Student: What surface does this minibinder cover on its target, an HK97 gp10 family phage protein?
Target sequence: MKEPTGKNEFQAVAKAGFGNFVKAVVDIKQGIMAVGGELHADEEALLVEREGSSRENTWGVNLYTEKSGDEFIEFDSMVNIKPAFGNRSRGIESPAIREQIKAIVRRLVKP
Starting binder: SIFRRRLRRKARELLRIVNARLRHFDLSRRDRRQLRQFRDAIEDILENGNYTEKEISDTLGGAKPMIIAVDAAQARKAQ

Backbone model:
């Protein structure tokens, strides 16, 4: 998704799937994200294949659509394990990357 | 649930792919070990009912990028 989308749409997706969160992959270079897939890997593949994303810029997160503030975004995905790009865990180890993701998500998820 | 059933169907699909890849005789020892680890993890998911949808999804999401990396390496060898 490239344009701001209402929070209610994310909540509907969560209810149809995991219940209280949606999986998302953010491209920090293009400032876009893929949301609502069953796997972060599927969302990352969509960005790479359809939007020209590079894996060095794609990051997996979980969006807890009923929460706010620091609890809205969980930085956790198996796709984040990419030692070639300096990240060795499911988390997002760079504070700078976490802040870029927060800014992108804040812009794309309307209250 | 419908969503859980969809995840389990995806798990069966990925298991078939992992097993097909394990039949390649020219896999590196590292790639074969990683494929075996994901095979075992996916089989456990399919045999046990105690995993949440999030846990199933997280496990399958690790397997898919590894399959893509193995396929890319195999394509380079074929050239």
């Amino acid at each position: 998704m490239k344009e701001p989308t209402g929070k209610n749409e994310f909540q509907a997706v969560a209810k149809a799937g995991f219940g209280n969160f949606v999986k998302a992959v953010v491209d920090i270079k293009q400032g876009i994200m893929a949301v609502g897939g069953e796997l972060h890997a599927d969302e990352e593949a969509l960005l790479v294949e359809r939007e020209g994303s590079s894996r060095e810029n794609t990051w997996g997160v979980n969006l807890y659509t009923e929460k706010s503030g620091d609890e809205f975004i969980e930085f956790d995905s198996m796709v984040n394990i990419k030692p070639a790009f300096g990240n060795r865990s499911r988390g997002i180890e760079s504070p700078a990357i976490r802040e870029q993701i927060k800014a992108i998500v804040r812009r794309l998820v309307k209250p | 649930s419908i969503f859980r059933r969809r995840l389990r169907r995806k798990a069966r699909e990925l298991l078939r792919i992992v097993n097909a890849r394990l039949r390649h005789f020219d896999l590196s020892r590292r790639d074969r070990r990683q494929l075996r680890q994901f095979r075992d993890a996916i089989e456990d998911i399919l045999e046990n009912g105690n995993y949440t949808e999030k846990e199933i999804s997280d496990t399958l999401g690790g397997a898919k990028p590894m399959i893509i990396a193995v396929d890319a390496a195999q394509a380079r060898k074929a050239q």

Tutor: Its first and third helices lie across target loops and neighbouring strand and helix residues. The patch mixes hydrophobic F18, F21 and L39 with acidic E38, D42 and D76 and basic K23 and R90. Every structure and outcome here is computed, not measured.

Student: Step one mutates the binder with K10N/K54E. What happens?

Tutor: It ranks far worse, and the start remains the incumbent. K10, in helix 1, forms salt bridges with target E38 and D42, and K54, in helix 3, with target D76. The variant has no reliable predicted placement. Losing positive charge beside these acids is a plausible cause, though neither mutation is isolated.

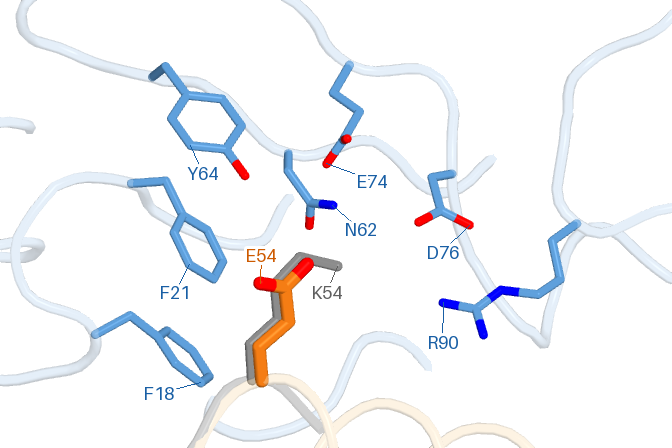
K54E overlaid on the starting pose near target F21, D76 and R90, with the old side chain gray, the new orange and target residues blue. These views use one predicted model apiece and draw its polar contacts as dashes; the discussion ignores those that don't recur across predictions.

Student: What about H24Y/E53L?

Tutor: The pair ranks better and becomes the incumbent. Position 24, in helix 1, has no lasting target contact with either residue. In helix 3, both E53 and L53 rest against target F18. Leucine probably suits that aromatic ring better than a charged group does, but the credit belongs to the pair.

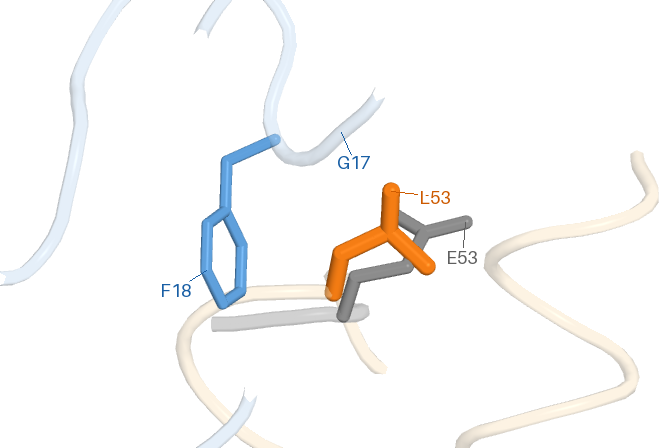
E53L beside target G17 and F18.

Student: And A69I?

Tutor: The ranking holds level, so alanine stays. Neither side chain at this helix 3 position steadily reaches the target, so the added hydrophobic bulk has no apparent partner there.

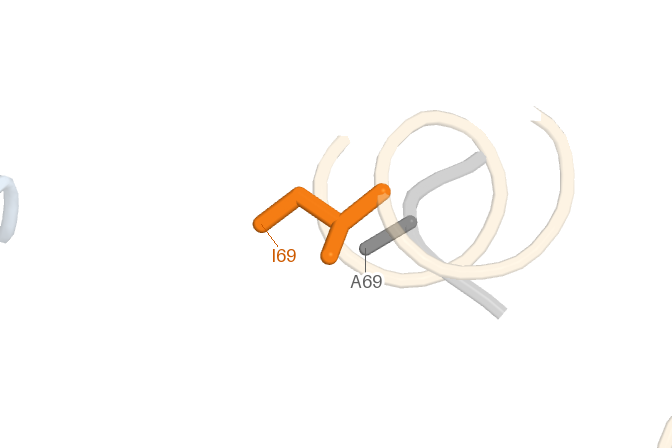
A69I, with no target residue close enough to draw.

Student: How does G61D fare?

Tutor: It ranks better and is carried forward. Glycine, in helix 3, only grazes target L39, A41 and M78. Aspartate forms a salt bridge with target K23 and hydrogen bonds to the H40 side chain and the backbone of H40 and A41, while nestling against L39, H40 and M78. Its short carboxylate seems to satisfy polar groups that glycine leaves unused.

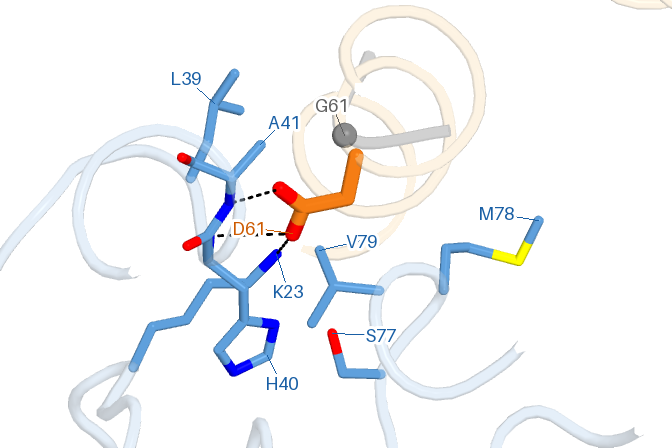
G61D among target K23, L39, H40, A41 and M78.

Student: What comes of F3L/P65N?

Tutor: This ranks better, and both mutations join the incumbent. In helix 1, leucine touches target G17, F18 and E38, as phenylalanine does. In helix 3, proline's contact with target A41 gives way to asparagine's hydrogen bonds to the backbone of target M78 and I81, plus contact with V79. Those bonds, or relief from proline's strain on a helix, could explain the gain, but the mutations come together.

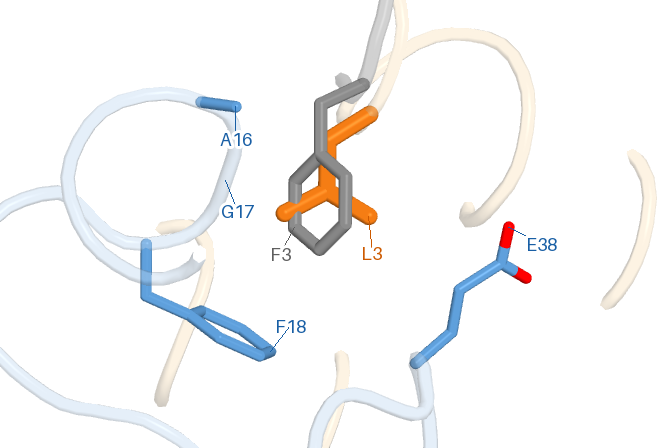
F3L beside target G17, F18 and E38.

Student: Next is D58E/L60A, in helix 3.

Tutor: It ranks about the same and is not kept. Glutamate retains aspartate's salt bridge to target R90 but loses the one to K23, and remains near acidic D76. Alanine still touches target L39. Meanwhile binder K54 gains a hydrogen bond to target Y64 and is no longer close to the like-charged R90, so gains and losses may cancel.

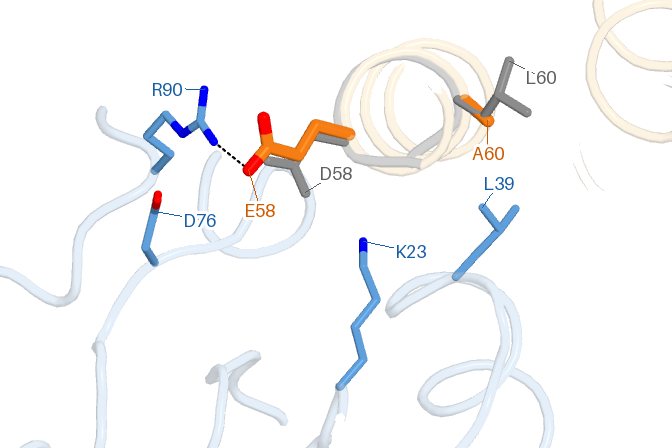
D58E/L60A with target K23, L39, D76 and R90.

Student: What does K10R do?

Tutor: The ranking is essentially unchanged, and lysine stays. Arginine preserves the salt bridges to target E38 and D42 without lysine's snug contact against E38 and L39. That suggests the charge matters more than the exact shape.

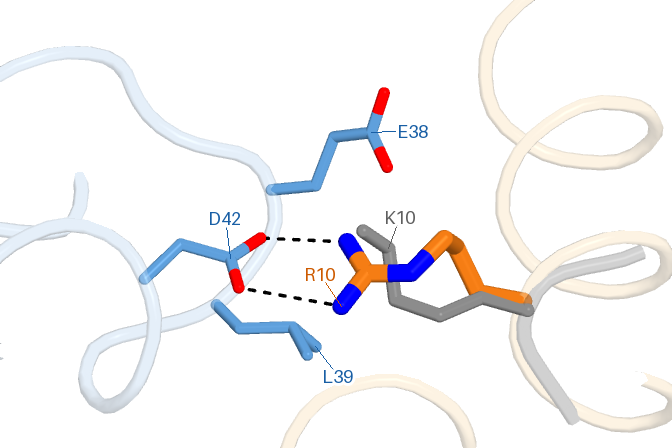
K10R facing target E38, L39 and D42.

Student: And K10T/D61E?

Tutor: That ranks far worse and is discarded. Threonine merely brushes target E38 and L39, with no salt bridges. Glutamate still lies against target L39, H40 and M78 and bonds to the H40 backbone, but loses the K23 bridge and aspartate's other hydrogen bonds. Binder F38, in helix 2, also leaves target M78, and binder N65 leaves V79 and I81. The lost charge, the longer acid or both could be responsible.

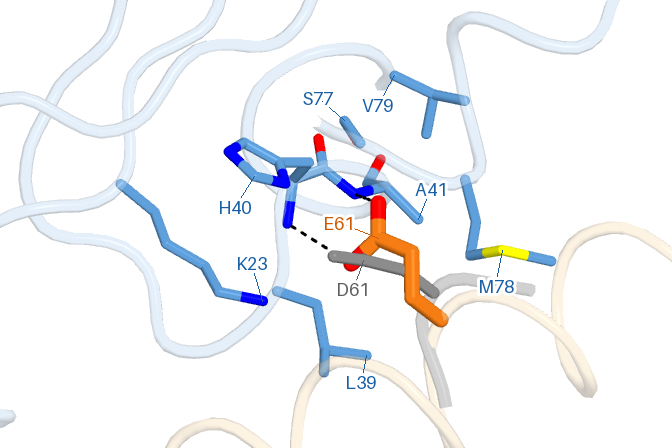
D61E among target K23, H40, A41 and M78.

Student: How about L60I?

Tutor: It ties with the incumbent, which keeps leucine. Either isomer meets target L39. Binder K64 trades its salt bridge with target D42 for contact with L39, and binder D61 loses touch with target M78, apparently at little net cost.

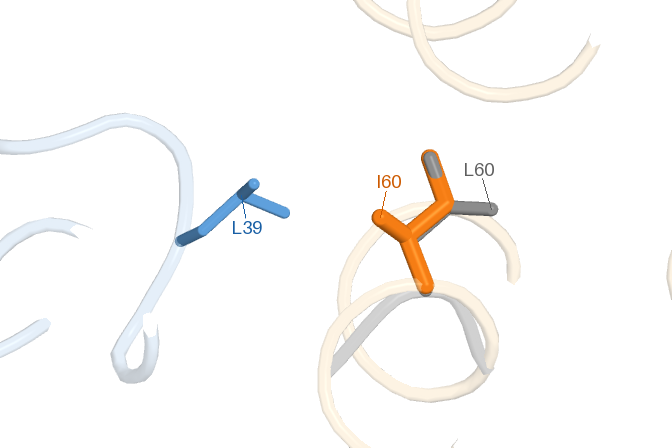
L60I against target L39.

Student: What happens with D61W?

Tutor: It ranks far worse, so aspartate stays. No dependable bound arrangement is predicted. Tryptophan has no carboxylate for target K23 or the backbone of H40 and A41, and is probably too bulky for the space. This mutation comes alone, so it shows that position 61 itself is sensitive.

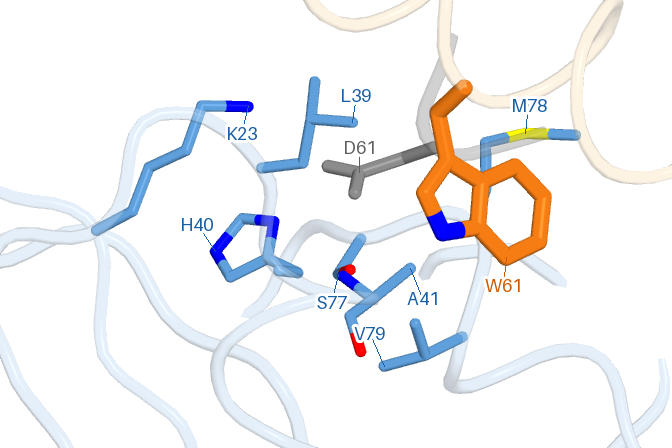
D61W with target K23, L39, H40, A41 and M78.

Student: And R6S, in helix 1?

Tutor: The design ranks no better or worse, and arginine remains. Its salt bridge and close contact with target E38 become a serine hydrogen bond, while binder D61 picks up contact with target V79. This bridge looks dispensable, perhaps because binder K10 also pairs with E38.

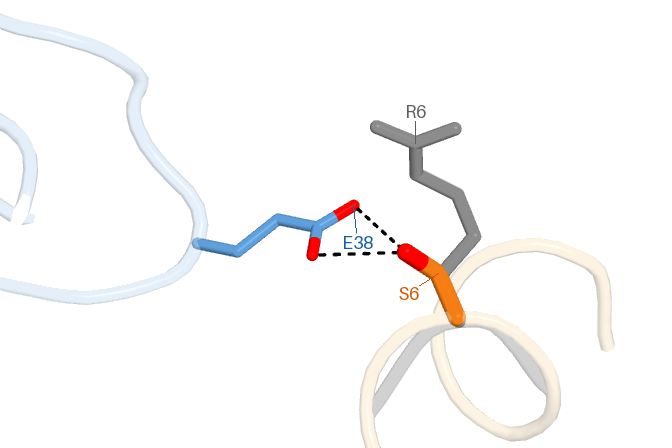
R6S beside target E38.

Student: Where does D61N/I68T land?

Tutor: It ranks worse and is dropped. Asparagine keeps the hydrogen bonds to the backbone of target H40 and A41, but loses the K23 salt bridge and the bond to the H40 side chain. In helix 3, threonine gives up isoleucine's contact with target R55. Binder F38, S57 and K64 also lose their links to target M78, K23 and A41, respectively. Asparagine is about aspartate's size, so the missing charge is a suspect, but I68T may contribute.

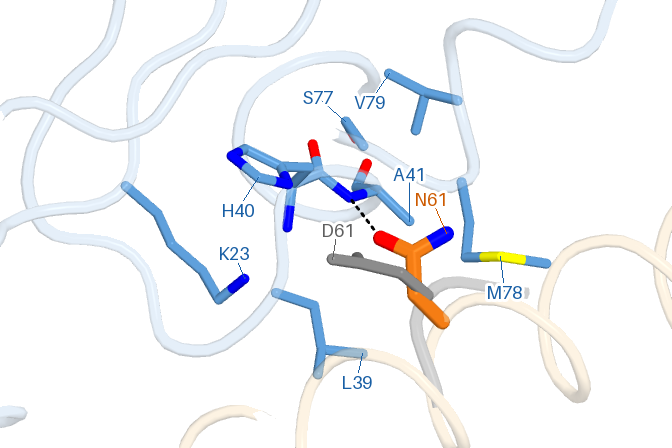
D61N among target K23, H40, A41 and M78.

Student: What about E13I?

Tutor: The ranking stays put, and so does glutamate. This helix 1 position makes no sustained target contact before or after, which may be why swapping an acid for a hydrophobic residue goes unnoticed.

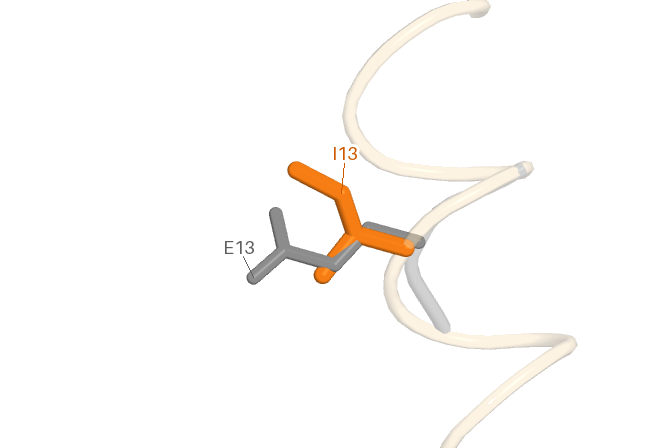
E13I, with no target residue near enough to show.

Student: How does K64R compare?

Tutor: It comes out even and is not adopted. At this helix 3 position, arginine still leans on target A41 but lacks lysine's salt bridge to D42, while binder D61 gains contact with target V79. As with L60I, losing that bridge seems to cost little.

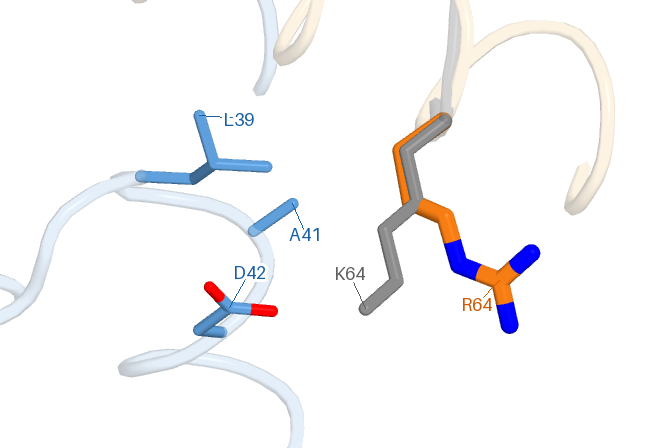
K64R near target L39, A41 and D42.

Student: And R6N/D61H?

Tutor: Together they rank far worse, leaving the incumbent in place. Asparagine replaces the salt bridge to target E38 with a hydrogen bond. Histidine touches target H40, A41, M78 and V79 but makes none of aspartate's polar bonds. Binder F38, S57 and L60 lose their links to target M78, K23 and L39, respectively. Since R6S is tolerated with a similar hydrogen bond, D61H is the likelier cause, though that is an inference.

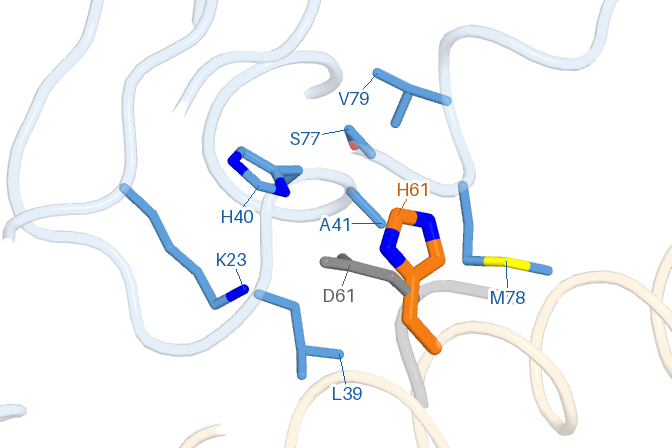
D61H among target K23, H40, A41, M78 and V79.

Student: What does L3F/K64G give?

Tutor: It ranks about level and is not kept. Phenylalanine meets target G17, F18 and E38 just as leucine does. Glycine gives up lysine's contacts with target A41 and D42, and binder D61 gains contact with target V79. Unless the effects offset each other, both positions are tolerant, which hints that P65N drives the gain from F3L/P65N.

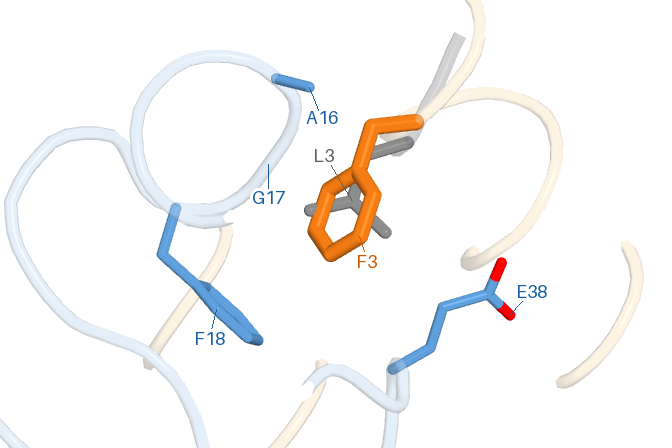
L3F beside target G17, F18 and E38.

Student: Which design is best overall?

Tutor: The one carrying F3L/H24Y/E53L/G61D/P65N. It ranks far better than the start and has a confidently predicted interface, though whether it really binds is unknown.
Final binder: SILRRRLRRKARELLRIVNARLRYFDLSRRDRRQLRQFRDAIEDILENGNYTLKEISDTLDGAKNMIIAVDAAQARKAQ

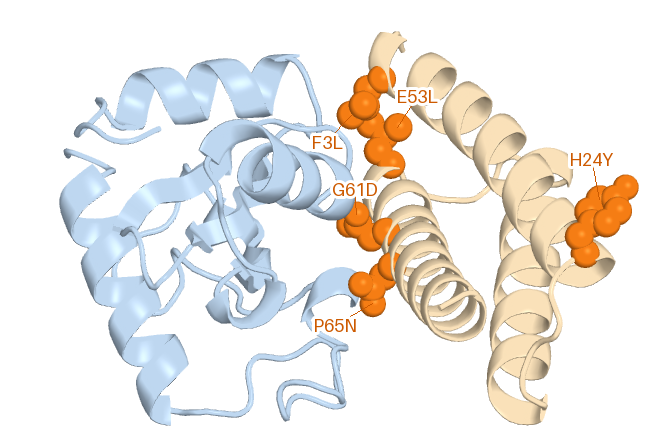
The final complex, with the target pale blue, the binder pale orange and side chains that differ from the start as orange spheres.

Student: So what does this target want from a binder?

Tutor: The predictions most clearly favor aspartate at binder position 61, a short acid that reaches target K23 and the backbone of H40 and A41. They disfavor tryptophan there, and variants carrying glutamate, histidine or asparagine also rank worse, although each includes another mutation.

On evidence from paired mutations, they favor leucine at binder 53 against target F18, asparagine at 65 for the backbone of target M78 and I81, and positive charge at 10 and 54 facing target E38, D42 and D76. Binder 3 and 60 accept more than one hydrophobic side chain against target F18 and L39, respectively. The salt bridges from binder 6 and 64 appear optional, and added hydrophobicity at 13 or 69 brings no predicted gain. The changes to avoid are those that crowd or neutralize position 61, or strip the positive charge facing the target's acids.